# Fitting a nanobody to the strands of an S4 domain protein

A flat stretch of β-strands poses an awkward chemical problem. Its nonpolar side chains offer only shallow cover, and nearby charges and backbone groups need new partners if a binder displaces their water. This site, on an RNA-binding S4 domain-containing protein from Acidobacteriota, was of that kind, with valines lying among arginines and acidic residues.

Target sequence: MADRVRLDVFLDVACLAKTRSQAKELCDGGKVEVNGERAKPHRLVGAGDRIKLTLGPGRKREVVVREVRDTHVSKAEARTLYEDVTPPPTPEELALRRMAPPPAPPKGWGRPEKKDRRALERLRGRK

Starting nanobody (VHH): QVQLVESGGGLVQPGRSLRLSCAASGYTLSGYPVAWYRQAPGKQRELVASIFSDGNTIYADSVKGRFTISRDNGKNTVYLQMNSLKPEDTAVYYCNVQKYNYWGQGTQVTVSS

The two are predicted to dock like this:
């Protein structure tokens, strides 16, 4: 069992990014910090490291690594690989969220005027 | 007002023990991950031990088997029991509540003959 893995692997395996490619894009775009420093996709991470993801204007996620895996696991197990320590948003972050236009939903997703709202709610935590 | 206060540091001889305490006021530590970090002169701050909200613990390799992190929710306090101290353990030790990134001011531990 590895004691440390690449940051992009961890983000993918822990389901903090949808794919390893997305994880790499987040890192290359400066959206990922490890212990307060911007981190490249190949940065090794392990238990106790704090990872901050910037996910949009005024939107962030922060986690503390519990353990790492170098292979995919179930979604339930992926959630056990870290503890979510995201603090409440600051007033500045809330203001930024209000300035960002909501993304238009994909045309097959919902029933904007129909009964697909439940399906959209289920997808928010994943996309 | 939120405060974290570390205590229990001091000067000790190699092979001795110390117990550090991190007491919180202004909020409850139970249910939050808490960590001990240390920083030696001229070095980067490093993780020593963490206790997660569910009670699971992790340790740096350099302290495994010698240090034990624990939590007493009744006293709103997290402890670091440091046994078999070595000169390499000399540092300022900091308590950190990781969810809110709260830090104490630190307590000095010096291990020297």
């Amino acid at each position: 069992m590895a004691d440390r893995v690449r940051l992009d692997v961890f983000l993918d395996v822990a389901c903090l990014a949808k794919t390893r490619s997305q994880a790499k894009e987040l890192c290359d775009g400066g959206k990922v910090e490890v212990n307060g420093e911007r981190a490249k996709p190949h940065r090794l991470v392990g238990a106790g490291d704090r990872i901050k993801l910037t996910l949009g204007p005024g939107r962030k996620r922060e986690v503390v690594v519990r353990e790492v895996r170098d292979t995919h696991v179930s979604k339930a197990e992926a959630r056990t690989l870290y503890e979510d320590v995201t603090p409440p948003p600051t007033p500045e972050e809330l203001a930024l969220r209000r300035m960002a236009p909501p993304p238009a939903p994909p045309k097959g997703w919902g029933r904007p005027e129909k009964k697909d709202r439940r399906a959209l709610e289920r997808l928010r935590g994943r996309k | 007002q939120v405060q974290l206060v570390e205590s229990g540091g001091g000067l000790v001889q190699p092979g001795r023990s110390l117990r550090l305490s991190c007491a919180a006021s202004g909020y409850t530590l139970s249910g939050y991950p808490v960590a001990w970090y240390r920083q030696a002169p001229g070095k980067q701050r490093e993780l020593v031990a963490s206790i997660f909200s569910d009670g699971n613990t992790i340790y740096a390799d350099s302290v495994k088997g010698r240090f034990t992190i624990s939590r007493d929710n009744g006293k709103n306090t997290v402890y670091l029991q440091m046994n078999s101290l070595k000169p390499e353990d000399t540092a300022v030790y900091y308590c950190n509540v990781q969810k809110y990134n709260y830090w104490g001011q630190g307590t000095q531990v010096t291990v020297s003959s």

All structures and outcomes here were computed, with each change judged from a modelled interface and nothing measured. Numbering runs sequentially along each chain and follows no antibody scheme.

At the start, the nanobody's CDR2 met target A47, V64, R66 and E83, while CDR1 reached E83 and V85, and CDR3 lay along V64, V85 and P88. Each variant was built on and compared with the incumbent, the best design up to that point.

## Y100F + N101Y

In CDR3, Y100 rested against target P88 and N101 grazed target R50. Removing the first residue's hydroxyl and making the second aromatic decreased predicted affinity. The model could not place this variant reliably, so no contacts explained the loss.

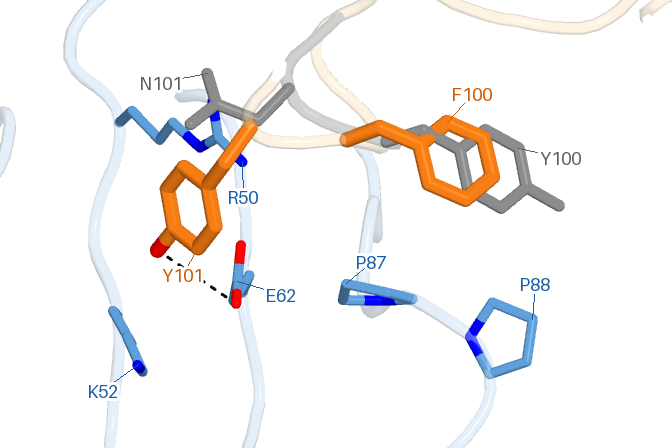
Y100F + N101Y near target R50, P87 and P88, with old side chains gray, new ones orange and target residues blue. Dashes in these pictures mark polar contacts in a single prediction; the text counts only contacts that most of the models share.

## G31A + D54M

G31 in CDR1 had no consistent contact, whereas D54 in CDR2 formed a salt bridge with target R66. The variant was predicted to bind more weakly, and its pose was uncertain. Methionine cannot replace a carboxylate, which made the bridge a suspect, though the alanine could also have contributed.

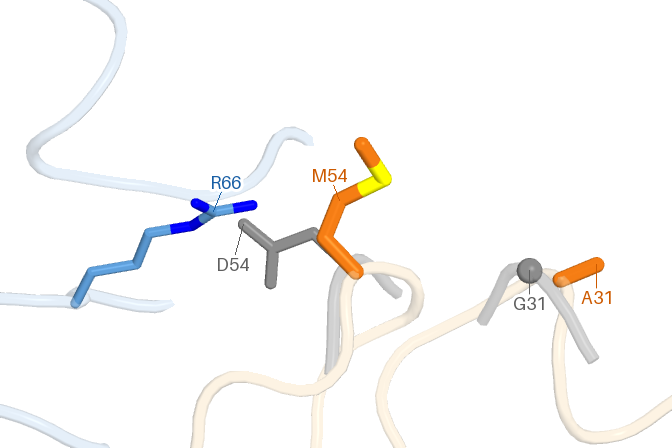
G31A + D54M laid onto the earlier design's pose, with target R66.

## D54Q + Q98M

Here D54, the partner of target R66, became a neutral amide, and CDR3's Q98, which lay against target V64, became methionine. Computed binding went down, with no dependable pose. Glutamine can hydrogen-bond to arginine but lacks the complementary charge, a possible cost that could not be separated from Q98M.

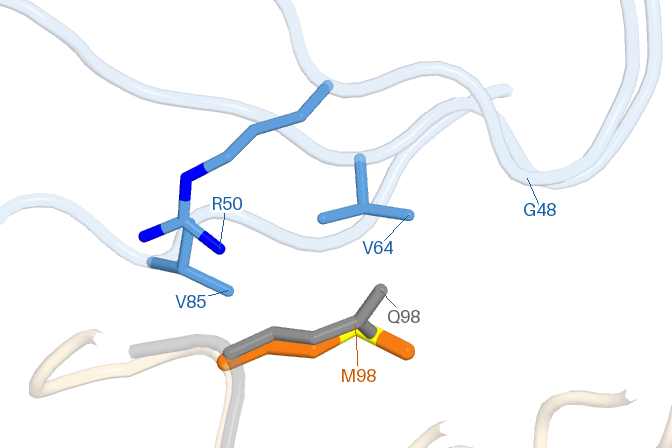
Q98M with target G48, R50, V64 and V85.

## K99R + Y100G

K99 in CDR3 leaned on target V85, and its neighbor Y100 on target P88. Predicted affinity increased, and this variant became the incumbent.

R99 kept the V85 contact and added a hydrogen bond to the backbone of target T86, while G100 made no lasting contact. The tyrosine's packing was apparently dispensable in this combination. Arginine's guanidinium is well suited to backbone carbonyls, but glycine may also have let the loop settle differently.

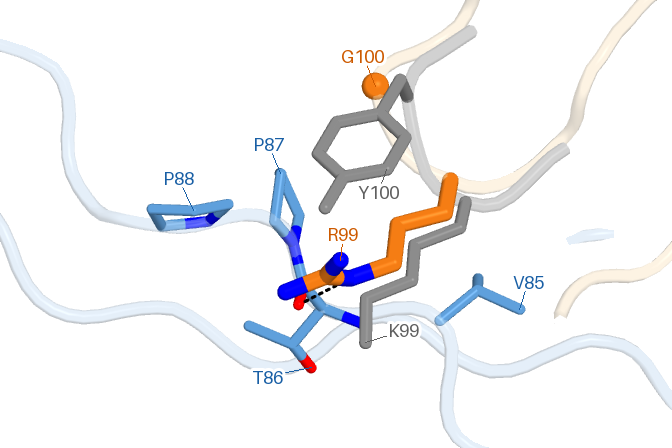
K99R + Y100G with target V85, T86, P87 and P88.

## S53G + G100S

S53 in CDR2 hydrogen-bonded to target E83 through both backbone and side chain, while G100 stayed clear of the target. The pair was predicted to be very harmful, and no reliable pose emerged. Glycine removed the hydroxyl and may have loosened CDR2, although serine at 100 could have restricted CDR3.

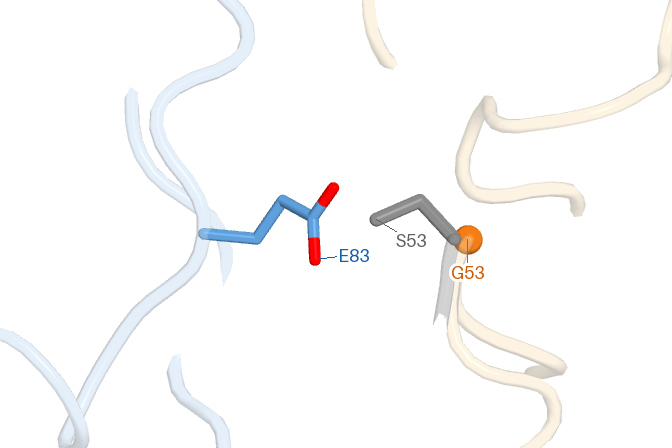
S53G with target E83.

## Q98P

The glutamine against target V64 was replaced by proline alone. Predicted affinity increased greatly, and the substitution was carried forward.

P98 packed against both V64 and R50 of the target, and the nanobody's framework Y37 gained a hydrogen bond to R50. Proline offers a compact nonpolar ring and restricts the backbone. It probably held CDR3 in a useful shape while leaving room for the arginine to meet the tyrosine.

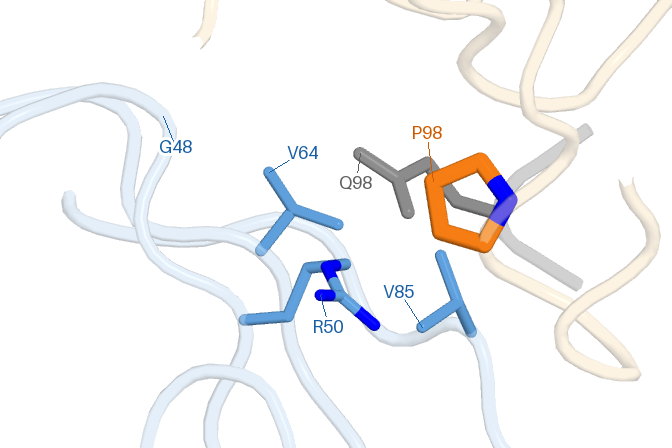
Q98P with target G48, R50, V64 and V85.

## P33D + R99S

P33 in CDR1 sat against target E83 and V85, and R99 now lay along target V85 and P87. Computed binding fell sharply, and the placement became unreliable. Aspartate would bring a negative charge close to E83, and serine would be too short to cover the arginine's patch. Either could have been responsible.

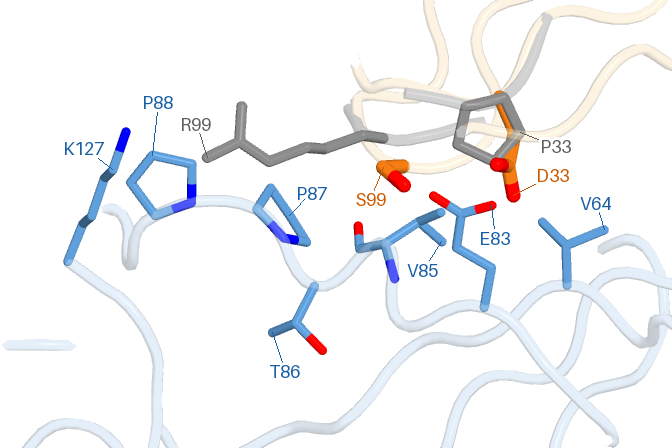
P33D + R99S laid onto the earlier design's pose, with target V64, E83, V85, T86 and P87.

## S53R + P98S

These substitutions replaced S53, hydrogen-bonded to target E83, and P98, set against target R50 and V64. The variant was predicted to bind far more weakly and had no trustworthy pose. Arginine might seem a natural partner for glutamate, but it may have been too long for this position, while serine gave up proline's rigidity.

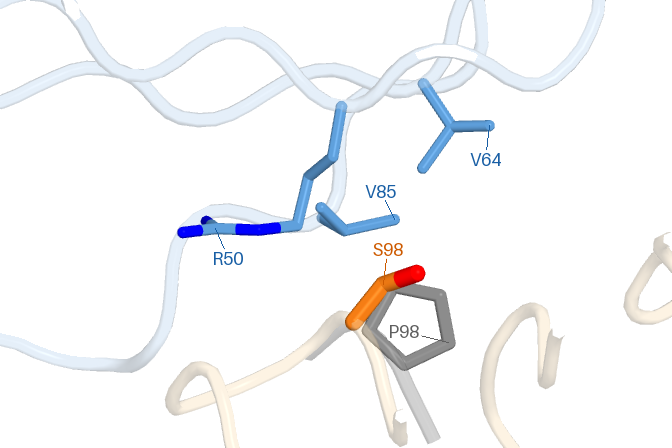
P98S with target R50, V64 and V85.

## Y32N + P33V

In CDR1, Y32 only brushed target E83, and P33 contacted both E83 and V85. The pair was expected to enhance affinity and entered the incumbent.

N32 remained marginal, but V33 kept proline's contacts and also reached target V64. In CDR3, P98 gained contact with target V85, and R99 showed its hydrogen bond to the target's T86 backbone again. A branched nonpolar side chain plausibly fitted the target's valines better, though V33 was never tested apart from N32.

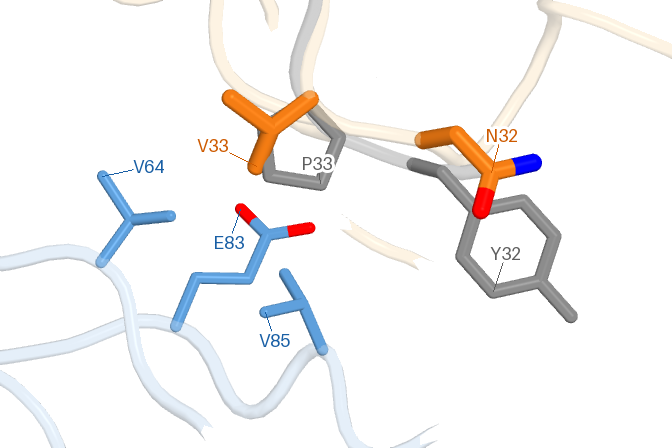
Y32N + P33V with target V64, E83 and V85.

## N56A

N56 in CDR2 lay at the fringe of target R66. Alanine was predicted to be harmless, with computed binding essentially unchanged, and the incumbent was retained. A56 was just as peripheral, suggesting that the amide had contributed little.

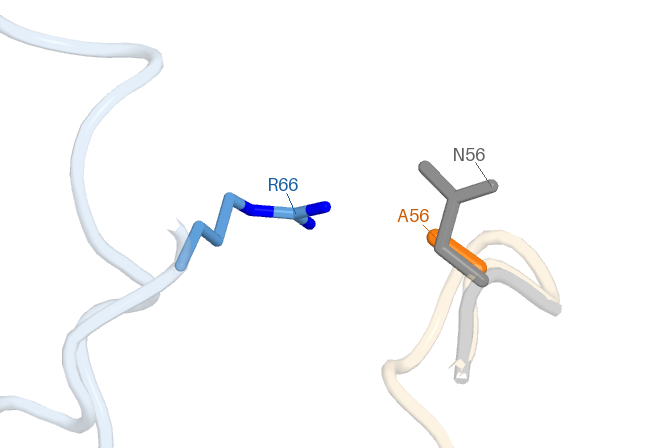
N56A with target R66.

## P98Q + R99A

P98 now touched target R50, V64 and V85, while R99 spanned target V85 and P87 and bonded to the T86 backbone. Predicted affinity decreased steeply.

Q98 kept the valine contacts and made a backbone hydrogen bond to R50, which also engaged the nanobody's N101 but lost its Y37. A99 reached only V85. The new bonds evidently did not compensate. Undoing Q98P was a likely cost, and shortening R99 may have added to it.

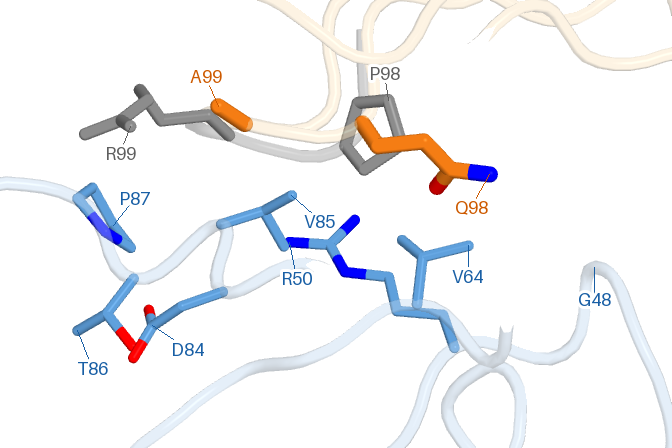
P98Q + R99A with target R50, V64, V85, T86 and P87.

## F52L

F52 in CDR2 lay across target V64, V65, R66 and E83. Leucine in its place was predicted to be very harmful.

L52 retained only R66. Elsewhere, the nanobody's V33 lost target V64 and its Y37 lost target R50, although framework Q44 gained a hydrogen bond to target E37. Hydrophobicity alone seemed insufficient: the broad, flat ring probably both covered the strands and seated the rest of the nanobody.

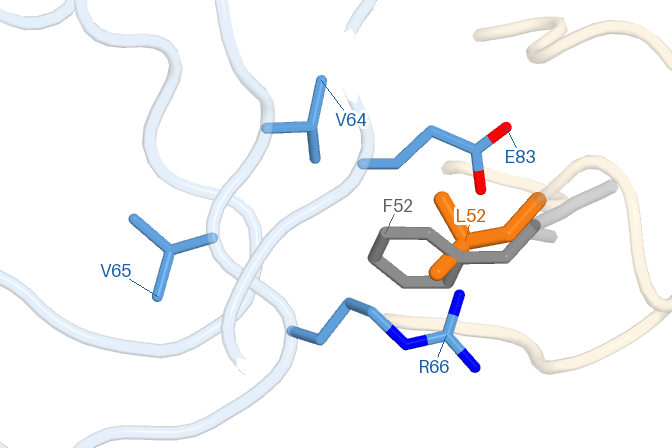
F52L with target V64, V65, R66 and E83.

## N32D + F52L

The same replacement of F52, the ring over target V64 to R66 and E83, was combined with aspartate for N32, which skimmed E83. Computed binding again went far down. L52 touched only R66, V33 lost target V64, and D32 put a like charge near E83. Repulsion was plausible, but F52L alone had already caused a large loss.

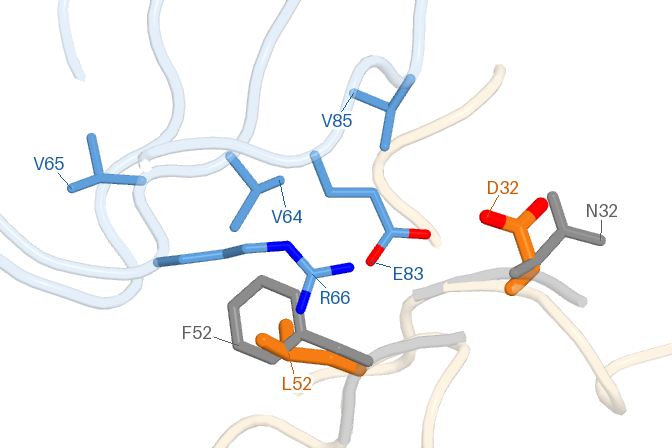
N32D + F52L with target V64, V65, R66, E83 and V85.

## D54S

This time D54, paired with target R66, was changed by itself. The variant was predicted to bind much more weakly, with no reliable pose. Serine is small and polar but uncharged, so the result pointed to the salt bridge, consistent with the earlier methionine and glutamine variants.

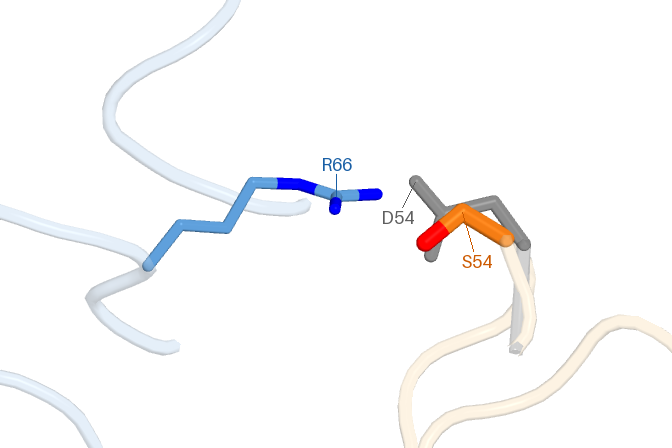
D54S laid onto the earlier design's pose, with target R66.

## F52V + P98I

F52 and P98 both contacted target V64, with F52 extending toward target R66 and P98 toward target R50. Branched aliphatic residues at both were expected to reduce affinity greatly, and the model settled on no convincing pose. Valine lacks the ring's breadth and isoleucine lacks proline's backbone constraint, but their separate costs were unresolved.

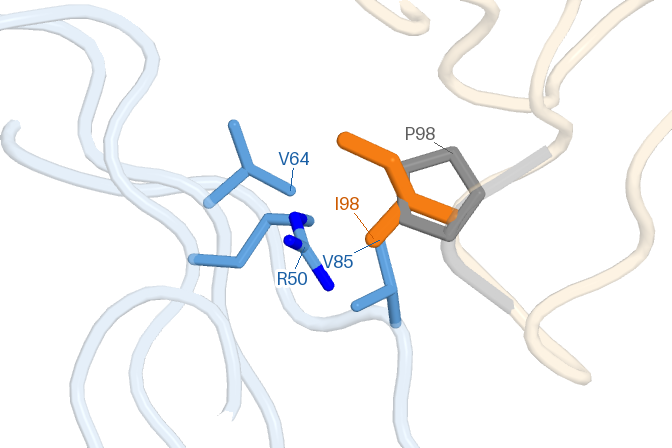
P98I laid onto the earlier design's pose, with target R50, V64 and V85.

## D54V + I58R

In CDR2, D54 held the bridge to target R66 and I58 rested on target A47. Predicted affinity decreased substantially.

V54 scarcely reached R66. R58 kept A47, hydrogen-bonded to the R66 backbone and formed a salt bridge with target E67, while the nanobody's N101 bonded to target R50. These attractive additions apparently could not replace the aspartate, and whether I58R would help alone remained unknown.

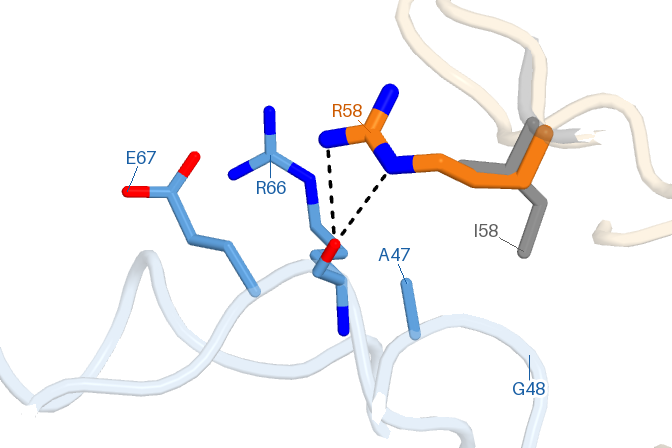
I58R with target A47, G48, R66 and E67.

## S53H + R99V

S53 supplied backbone and side-chain hydrogen bonds to target E83, and R99 joined the target's V85 to P87 stretch. Computed binding dropped heavily.

H53 still touched and hydrogen-bonded to E83, but the backbone bond was gone. V99 kept V85 and P87 without bonding to T86. The nanobody's V33, Y37 and F52 lost target V64, R50 and V65, respectively, while its N101 picked up R50. Such scattered changes suggested a shifted interface, attributable to neither substitution alone.

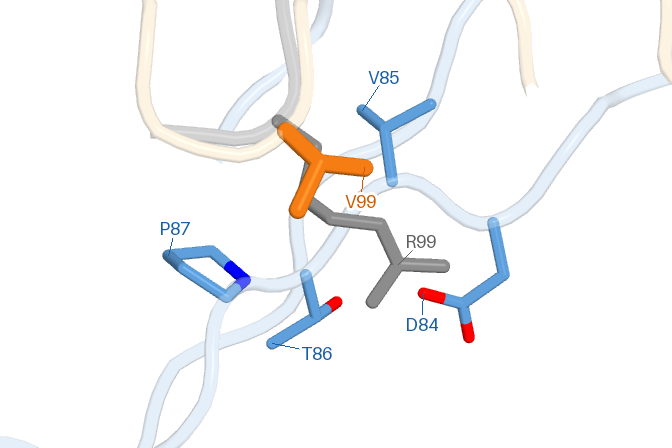
R99V with target D84, V85, T86 and P87.

## The final design

The best design carried Y32N + P33V + Q98P + K99R + Y100G. It had a confidently modelled interface and was predicted to bind far more tightly than the starting nanobody.

Final sequence: QVQLVESGGGLVQPGRSLRLSCAASGYTLSGNVVAWYRQAPGKQRELVASIFSDGNTIYADSVKGRFTISRDNGKNTVYLQMNSLKPEDTAVYYCNVPRGNYWGQGTQVTVSS

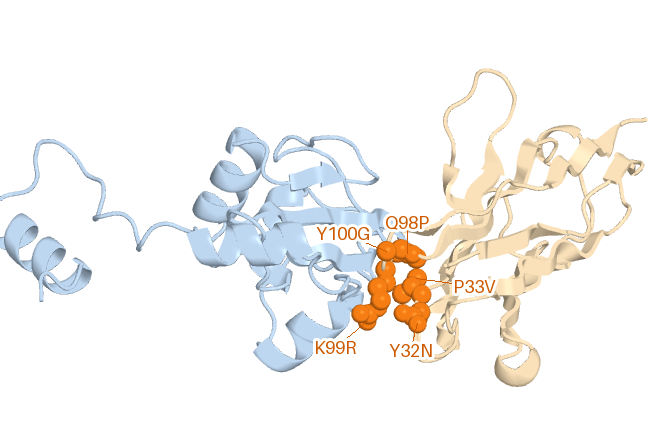
The final complex, with the target pale blue, the nanobody pale orange and side chains that differ from the start as orange spheres.

## What this target wants from a binder

The predictions favored close nonpolar cover of target V64 and V85, edged with well-placed polar partners. Single substitutions gave the firmest evidence, supporting an aromatic ring at binder position 52, a carboxylate at 54 facing target R66, and proline at 98, which came with a hydrogen bond from binder Y37 to target R50.

Paired substitutions gave more tentative support to binder valine at 33, a small serine at 53 bonding to target E83, and arginine at 99 reaching the target's T86 backbone, accompanied by glycine at 100. Binder L47 and I58 touched target G48 and A47, though their value was never isolated, and position 56 tolerated alanine.

The predictions argued against shrinking binder F52, neutralizing D54 or giving up P98, and less directly against enlarging S53, shortening R99 or placing acids near target E83. Extra hydrogen bonds and salt bridges elsewhere did not rescue predicted affinity once these central contacts were disturbed.